# Reading a nanobody interface with an Xre/MbcA/ParS antitoxin

The starting design is a nanobody (VHH) of 123 residues, modelled against an antitoxin Xre/MbcA/ParS toxin-binding domain-containing protein from Betaproteobacteria. The target sequence may represent just one domain.

Target: MARRKCEGVFSREESAKLLRLARVAARSAEVFEHLDLAIGWLKSPTAALGGVTPLSLIDTDIGADSVMDTLGRIEHSVFA

Starting design: QVQLQESGGGLVQAGSSLRLACAATGSILRIINMGWYRQAPGKQRGMVAIINRRGDTNYADSVKGRFTISRDNAKNTVYLQMNSLKPEDTATYYCHAYVLLKIDGTFVDEDYWGQGTQVTVSS

Everything said here about structure and binding comes from computation, with nothing measured. Numbering runs sequentially along each chain and follows no antibody scheme.

The binder's CDR1 meets target I74 and S77. CDR2 lies along target E75 to F79 and also reaches E33, while framework Y37 touches target A80. In CDR3, L100 rests against target F32, and T106 and F107 cover the patch from target L37 to A47. Each design is made from the current lead, initially this one, and compared with it.

## The loops and the target's C-terminal tail

Q: Is predicted binding tighter or looser after R30V+I50P?

A: Neither, really. In CDR1, R30 only grazes target V31, F32 and E33, whereas valine settles against L37. In CDR2, proline keeps the contacts of I50 with target V78 and F79. Binder Y98 gains target I74, but binder N52 and N58 each give up an interaction with V78, so gains and losses may cancel. The lead is unchanged.

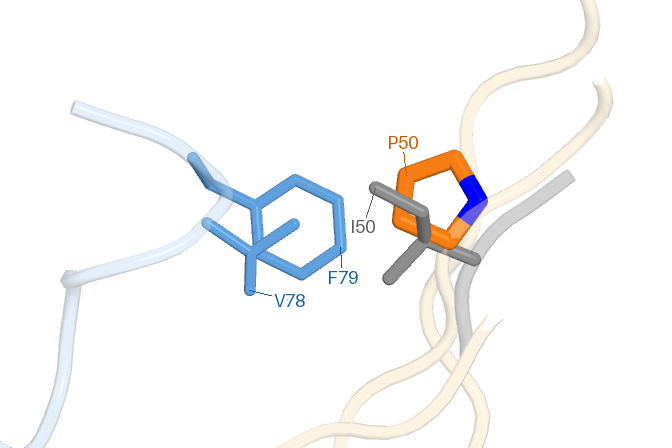
I50P beside target V78 and F79, with the old binder laid onto the new pose; close-ups show old side chains in gray, new ones in orange and target residues in blue. Only one of the repeated predictions is pictured each time, with dashes for its possible hydrogen bonds; the description keeps to bonds found in a majority of the models.

Q: How does predicted affinity change with D56G+G105S?

A: It falls, and the pair is dropped. D56 in CDR2 merely brushes target V78, as G105 in CDR3 does S44 and P45. The variant cannot be placed reliably, and such light contacts do not explain the loss.

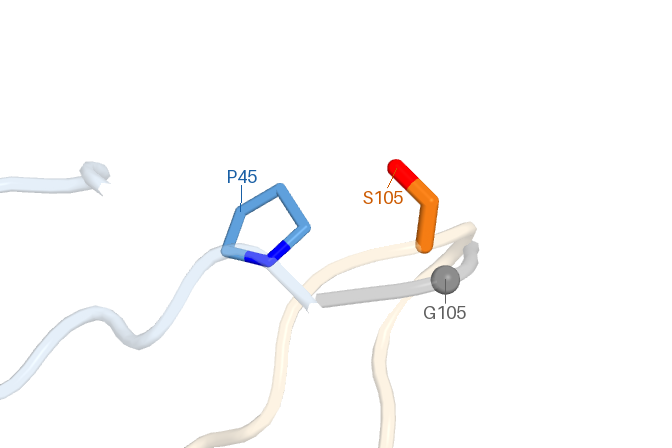
G105S near target P45.

Q: Is I50M+D109G modelled as a stronger binder than the current lead, or a weaker one?

A: A weaker one, so it is set aside. Binder I50 sits against target V78 and F79, while D109 in CDR3 hardly reaches A48. With the new pose uncertain, neither substitution can be singled out.

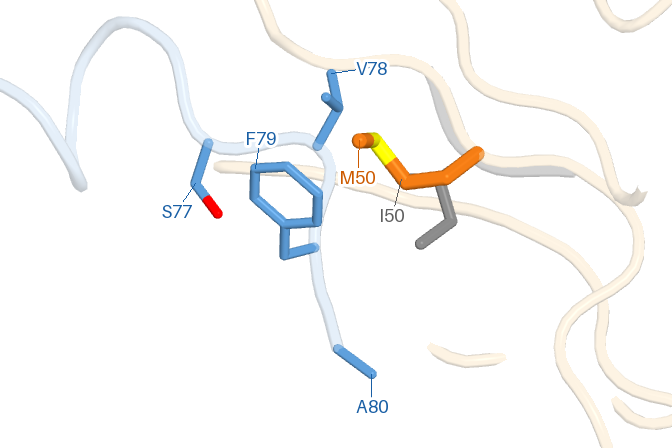
I50M among target S77 to A80, with the variant laid onto the earlier pose.

Q: Does N58K compromise predicted binding?

A: No, it roughly matches the lead, which stays. N58 in CDR2 touches target V78 and hydrogen-bonds to its backbone; lysine leans on F79 instead. Binder N52 also shifts from V78 to F79, and binder N33 loses its bond to the S77 backbone. This edge of the site seems to accept another arrangement.

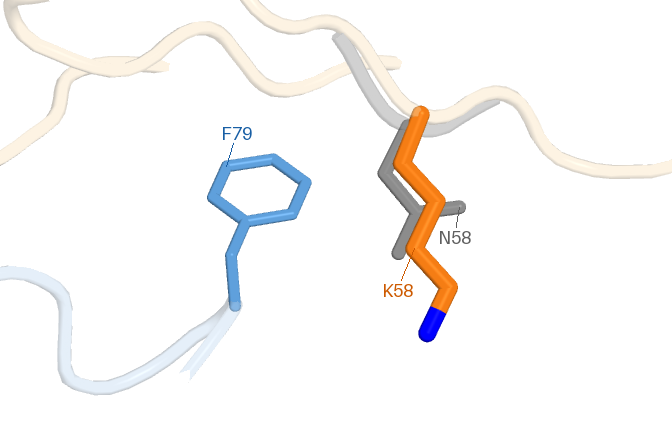
N58K next to target F79, with the old binder laid onto the new pose.

Q: Is T106H expected to strengthen the binder's hold?

A: No, predicted binding gets much weaker, and threonine stays. T106 in CDR3 nestles against target P45, T46 and A47. The histidine variant has no dependable pose; its ring may be too bulky to lie so close to this loop.

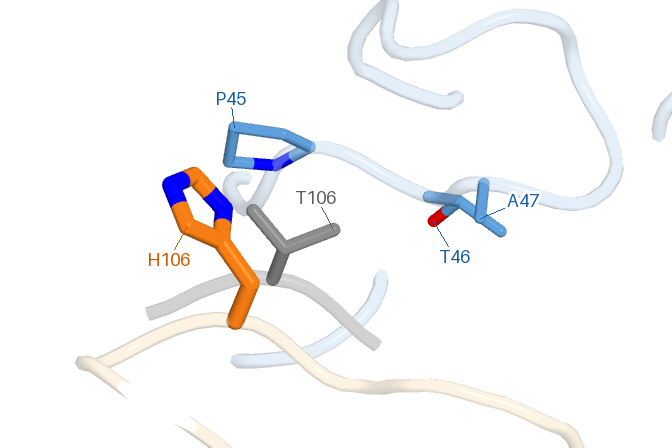
T106H at target P45, T46 and A47, with the variant laid onto the earlier pose.

## Around the target's F32 and I74

Q: What binding outcome is expected from I32P?

A: Likely comparable to the lead, which is retained. Proline in CDR1 touches target I74 just as isoleucine does. Binder R30 gains a salt bridge to target E33 and binder Y98 meets I74, perhaps offsetting interactions that binder N52 and N58 lose at V78.

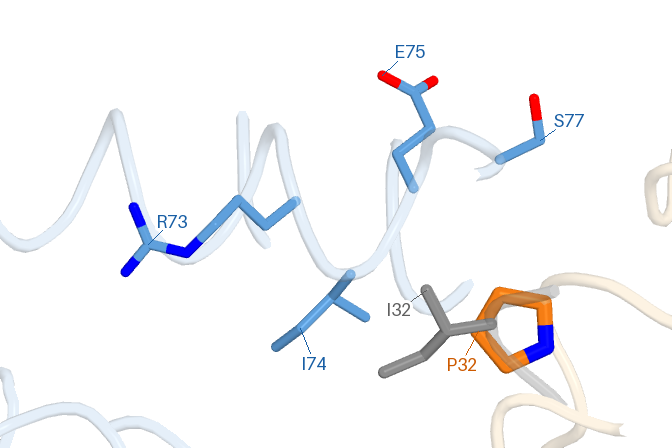
I32P near target R73, I74, E75 and S77.

Q: Tighter or looser in the prediction after R30Y+R54Y?

A: Tighter, and this design becomes the current lead. Where R30 makes only glancing contact, Y30 lies against target V31, F32, L37 and I74 and hydrogen-bonds to the V31 backbone. In CDR2, R54 has a salt bridge to target E75 and a hydrogen bond to H76; Y54 instead touches and hydrogen-bonds to E75. Binder L29 also gains target L37, and binder K102 bonds to S44. An aromatic ring plausibly suits the nonpolar patch, though this comparison cannot separate the substitutions.

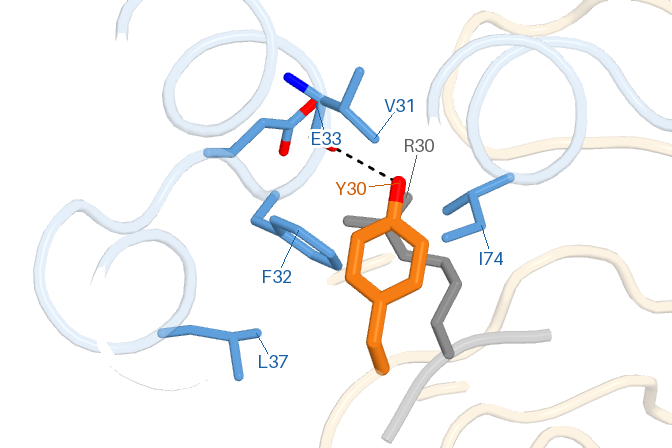
R30Y among target V31, F32, E33, L37 and I74.

Q: Describe the change in predicted affinity from L100Y.

A: It falls sharply, so leucine remains. L100 in CDR3 rests on target F32, and the tyrosine variant finds no reliable placement. The space may fit leucine's shape too closely to accept a rigid ring.

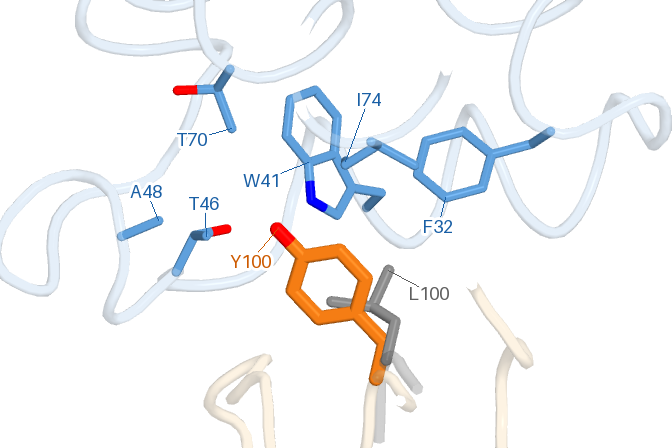
L100Y with target F32, W41, T46 and I74 nearby.

Q: Which better describes N52M in the model: stronger than the lead, or weaker?

A: Weaker, and it is not kept. N52 in CDR2 hydrogen-bonds to the backbone of target H76 and touches V78. Methionine cannot make that bond and only skims E75 and S77. Binder R53 gains bonds to the backbone of target E30 and V31, but binder Y30 loses I74 and binder N33 loses its bond to F79. The small amide probably helps seat the loop.

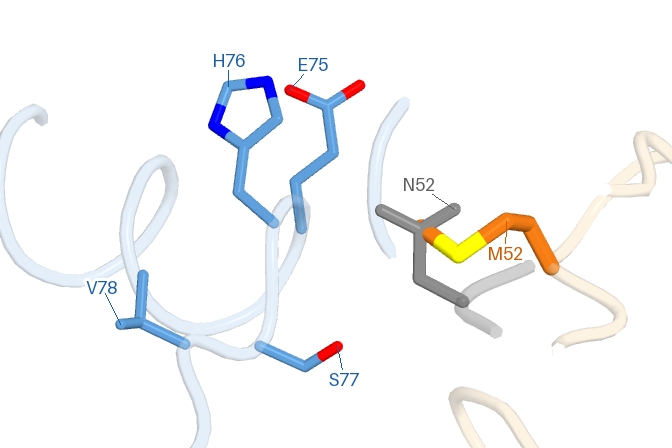
N52M alongside target E75 to V78.

Q: Does I32V+N52T compromise computed binding?

A: Yes, severely, and the lead stands. The pair shortens the binder side chain touching target I74 and replaces the amide bonded to the H76 backbone. The resulting pose is uncertain, and either substitution could be responsible.

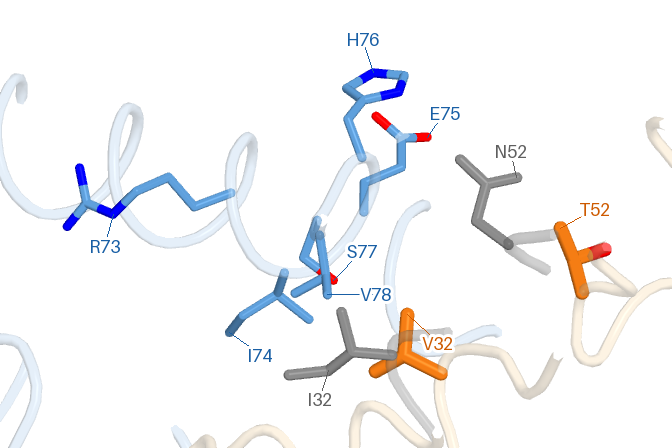
I32V+N52T beside target R73 to V78.

## The flanks and center of the site

Q: Does D109F strengthen the predicted hold on the target?

A: No, it weakens it greatly and is discarded. Binder D109 has no steady target contact in the current lead, so no lost contact accounts for this. The variant's placement is unreliable; a large nonpolar ring may suit the surroundings poorly.

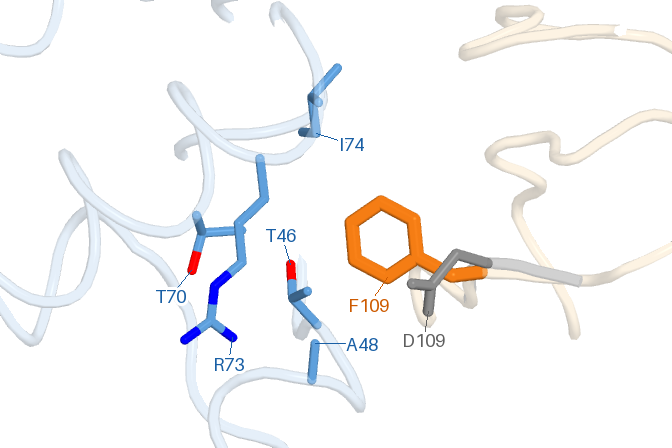
D109F near target A48, T70, R73 and I74.

Q: Report the expected binding outcome of N52R.

A: Likely impaired, so asparagine stays. Arginine can donate hydrogen bonds, but the variant yields no trustworthy pose. It may be too long to reproduce binder N52's close approach to the H76 backbone and V78 of the target.

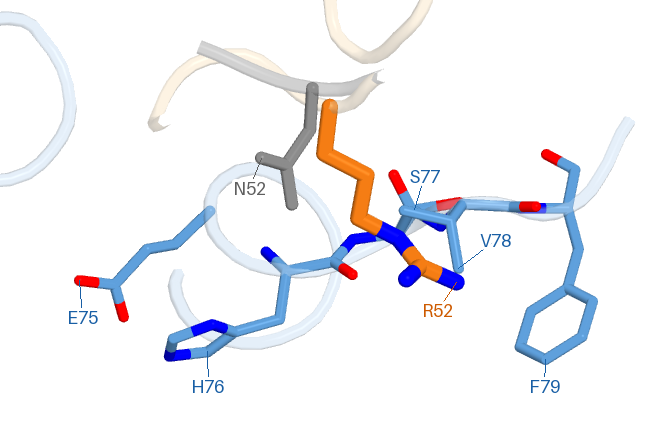
N52R by target E75 to F79, with the variant laid onto the earlier pose.

Q: Is modelled binding tighter or looser after Y30N?

A: Much looser, and tyrosine is retained. The substitution removes the binder ring covering target V31, F32, L37 and I74, along with the hydroxyl available to the V31 backbone. No convincing pose emerges. A short polar side chain probably offers this patch too little nonpolar surface.

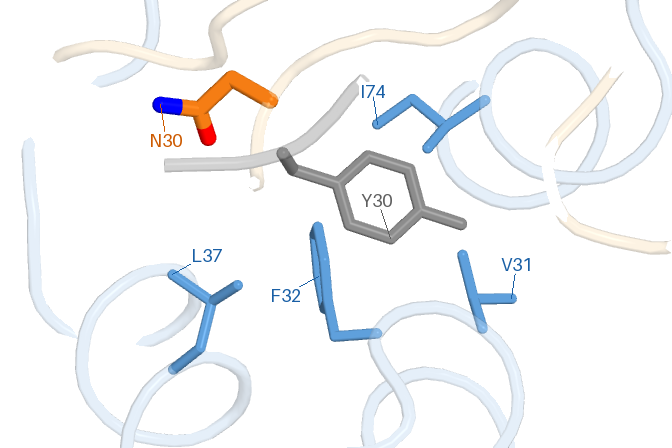
Y30N facing target V31, F32, L37 and I74, with the variant laid onto the earlier pose.

Q: What happens to predicted affinity with N33Q+L100I?

A: It drops steeply, and neither substitution is kept. N33 in CDR1 hydrogen-bonds to target S77 and to the backbone of S77 and F79, while binder L100 meets F32. The pose becomes uncertain. A longer amide or a shifted branch could each spoil a close fit, but their effects are not separated.

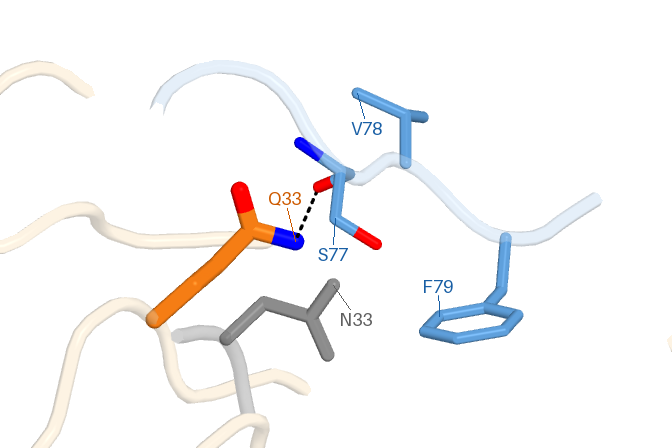
N33Q beside target S77, V78 and F79.

Q: Is D109E predicted to be a stronger binder than the lead, or a weaker one?

A: A much stronger one, and it becomes the current lead. Aspartate holds no steady contact, whereas glutamate forms a salt bridge with target R73. The extra methylene apparently brings the same charge within reach. Meanwhile, binder Y54 trades its hydrogen bond to target E75 for one to the V31 backbone and also touches E33.

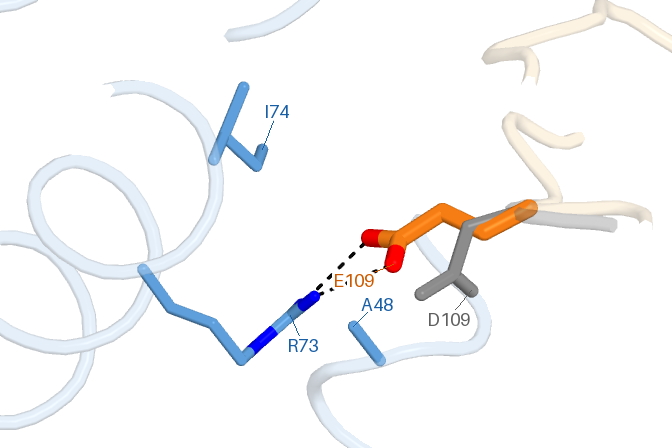
D109E near target A48, R73 and I74.

## The acidic and basic contacts and their neighbors

Q: Does E109L compromise predicted binding?

A: Yes, heavily, so glutamate stays. Leucine cannot form the binder's salt bridge to target R73, and the variant has no settled pose. Together with D109F, this suggests that nonpolar bulk is no substitute for a well-placed negative charge.

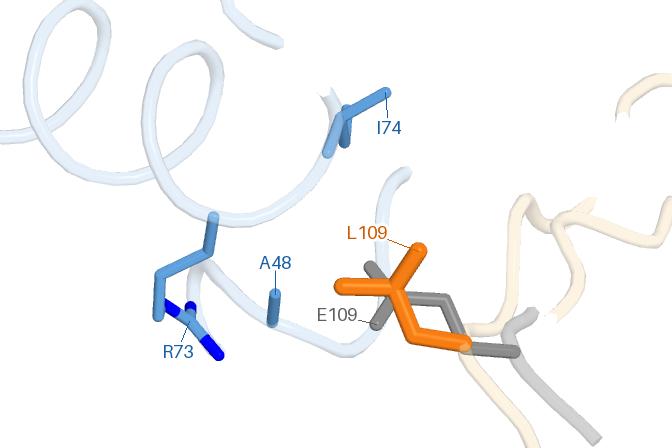
E109L near target A48, R73 and I74.

Q: Does Y54R strengthen the modelled hold?

A: Yes, and it becomes the current lead. Binder Y54 bonds to the target's V31 backbone and touches E33 and E75. Arginine, the starting residue, lies along E75 and H76, restoring the salt bridge to the first and the hydrogen bond to the second. Binder N52 gains a bond to the H76 backbone, and binder H96 replaces Y37 against target A80. Charge pairing likely explains the gain, which also suggests that R30Y drove the earlier joint improvement.

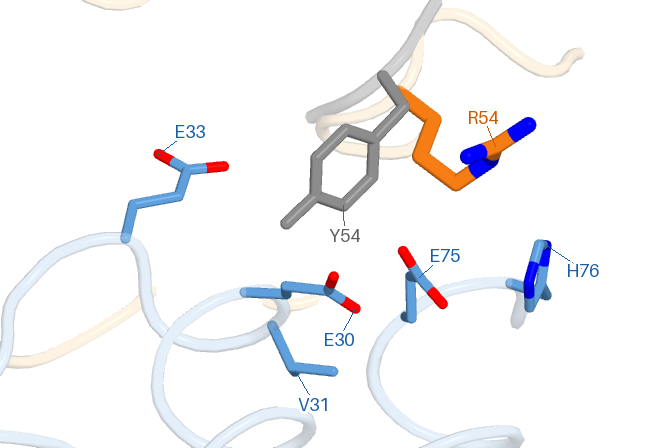
Y54R among target E30, V31, E33, E75 and H76.

Q: What is the expected outcome of Y98F+G105E?

A: Likely comparable, leaving the lead in place. In CDR3, Y98 just grazes target R73, and phenylalanine grazes R73 and F79. Glutamate at 105 stays as marginal to target S44 and P45 as glycine. Neither position seems to contribute much directly.

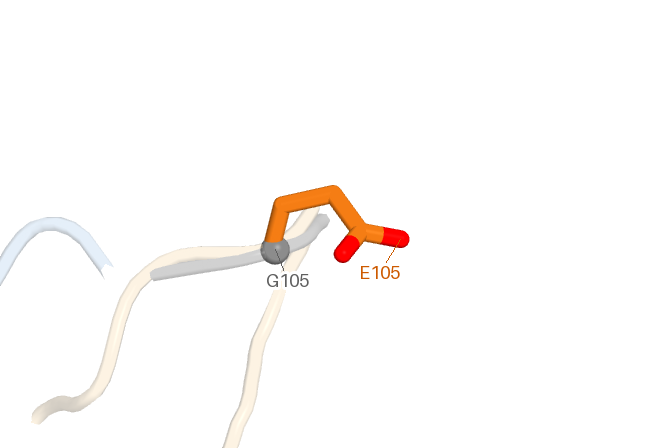
G105E, with no target residue close enough to be drawn.

Q: Is computed binding tighter or looser after N52I+Y98H?

A: Looser, so the pair is dropped. Binder N52 bonds to the backbone of target E75 and H76 and touches V78; isoleucine only rests against H76. Histidine at 98 meets target A80, where tyrosine brushes R73. Binder N33 and N58 also lose hydrogen bonds to S77 and V78. The result fits the other losses at position 52, though Y98H may contribute.

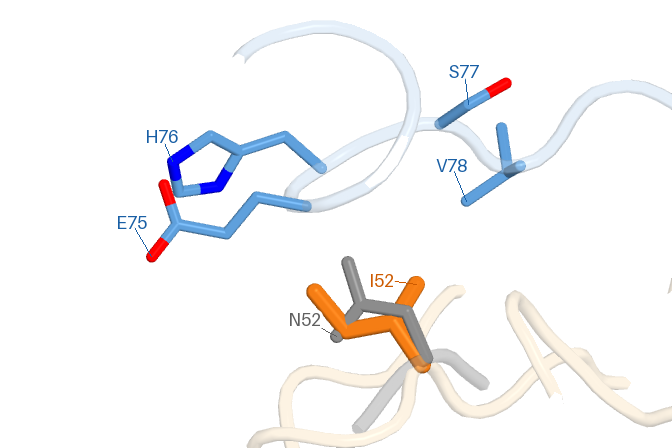
N52I alongside target E75 to V78.

## What the target wants

The best design overall is R30Y+D109E, with arginine back at 54. Its interface is confidently modelled, and it is predicted to bind far better than the start.

Final design: QVQLQESGGGLVQAGSSLRLACAATGSILYIINMGWYRQAPGKQRGMVAIINRRGDTNYADSVKGRFTISRDNAKNTVYLQMNSLKPEDTATYYCHAYVLLKIDGTFVEEDYWGQGTQVTVSS

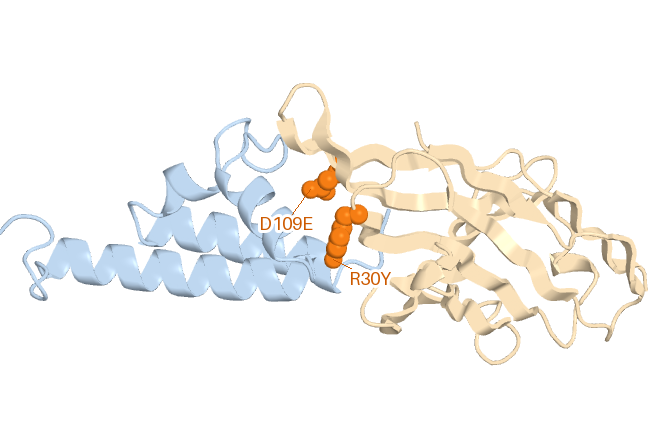
The final complex, with the target pale blue, the binder pale orange and side chains that differ from the start as orange spheres.

The predictions favor tyrosine at binder position 30, covering target V31, F32, L37 and I74. They favor complementary charges with enough reach: binder E109 for target R73 and binder R54 for E75, alongside binder R53 paired with E33.

Along the target's tail, they favor the small amide of binder N52, since every design replacing it fares worse. Binder N33 bonds to the same stretch, though it is never varied alone. In CDR3, the models favor L100 against target F32 and compact T106 against the P45 loop. Binder F107, never substituted, spans target L37, G40 and W41 and makes backbone hydrogen bonds with P45 and A47.

Binder P32 and K58 are tolerated without predicted gain, as are the pairs R30V+I50P and Y98F+G105E. The predictions argue against tyrosine at 100, histidine at 106, asparagine at 30 and nonpolar side chains at 109.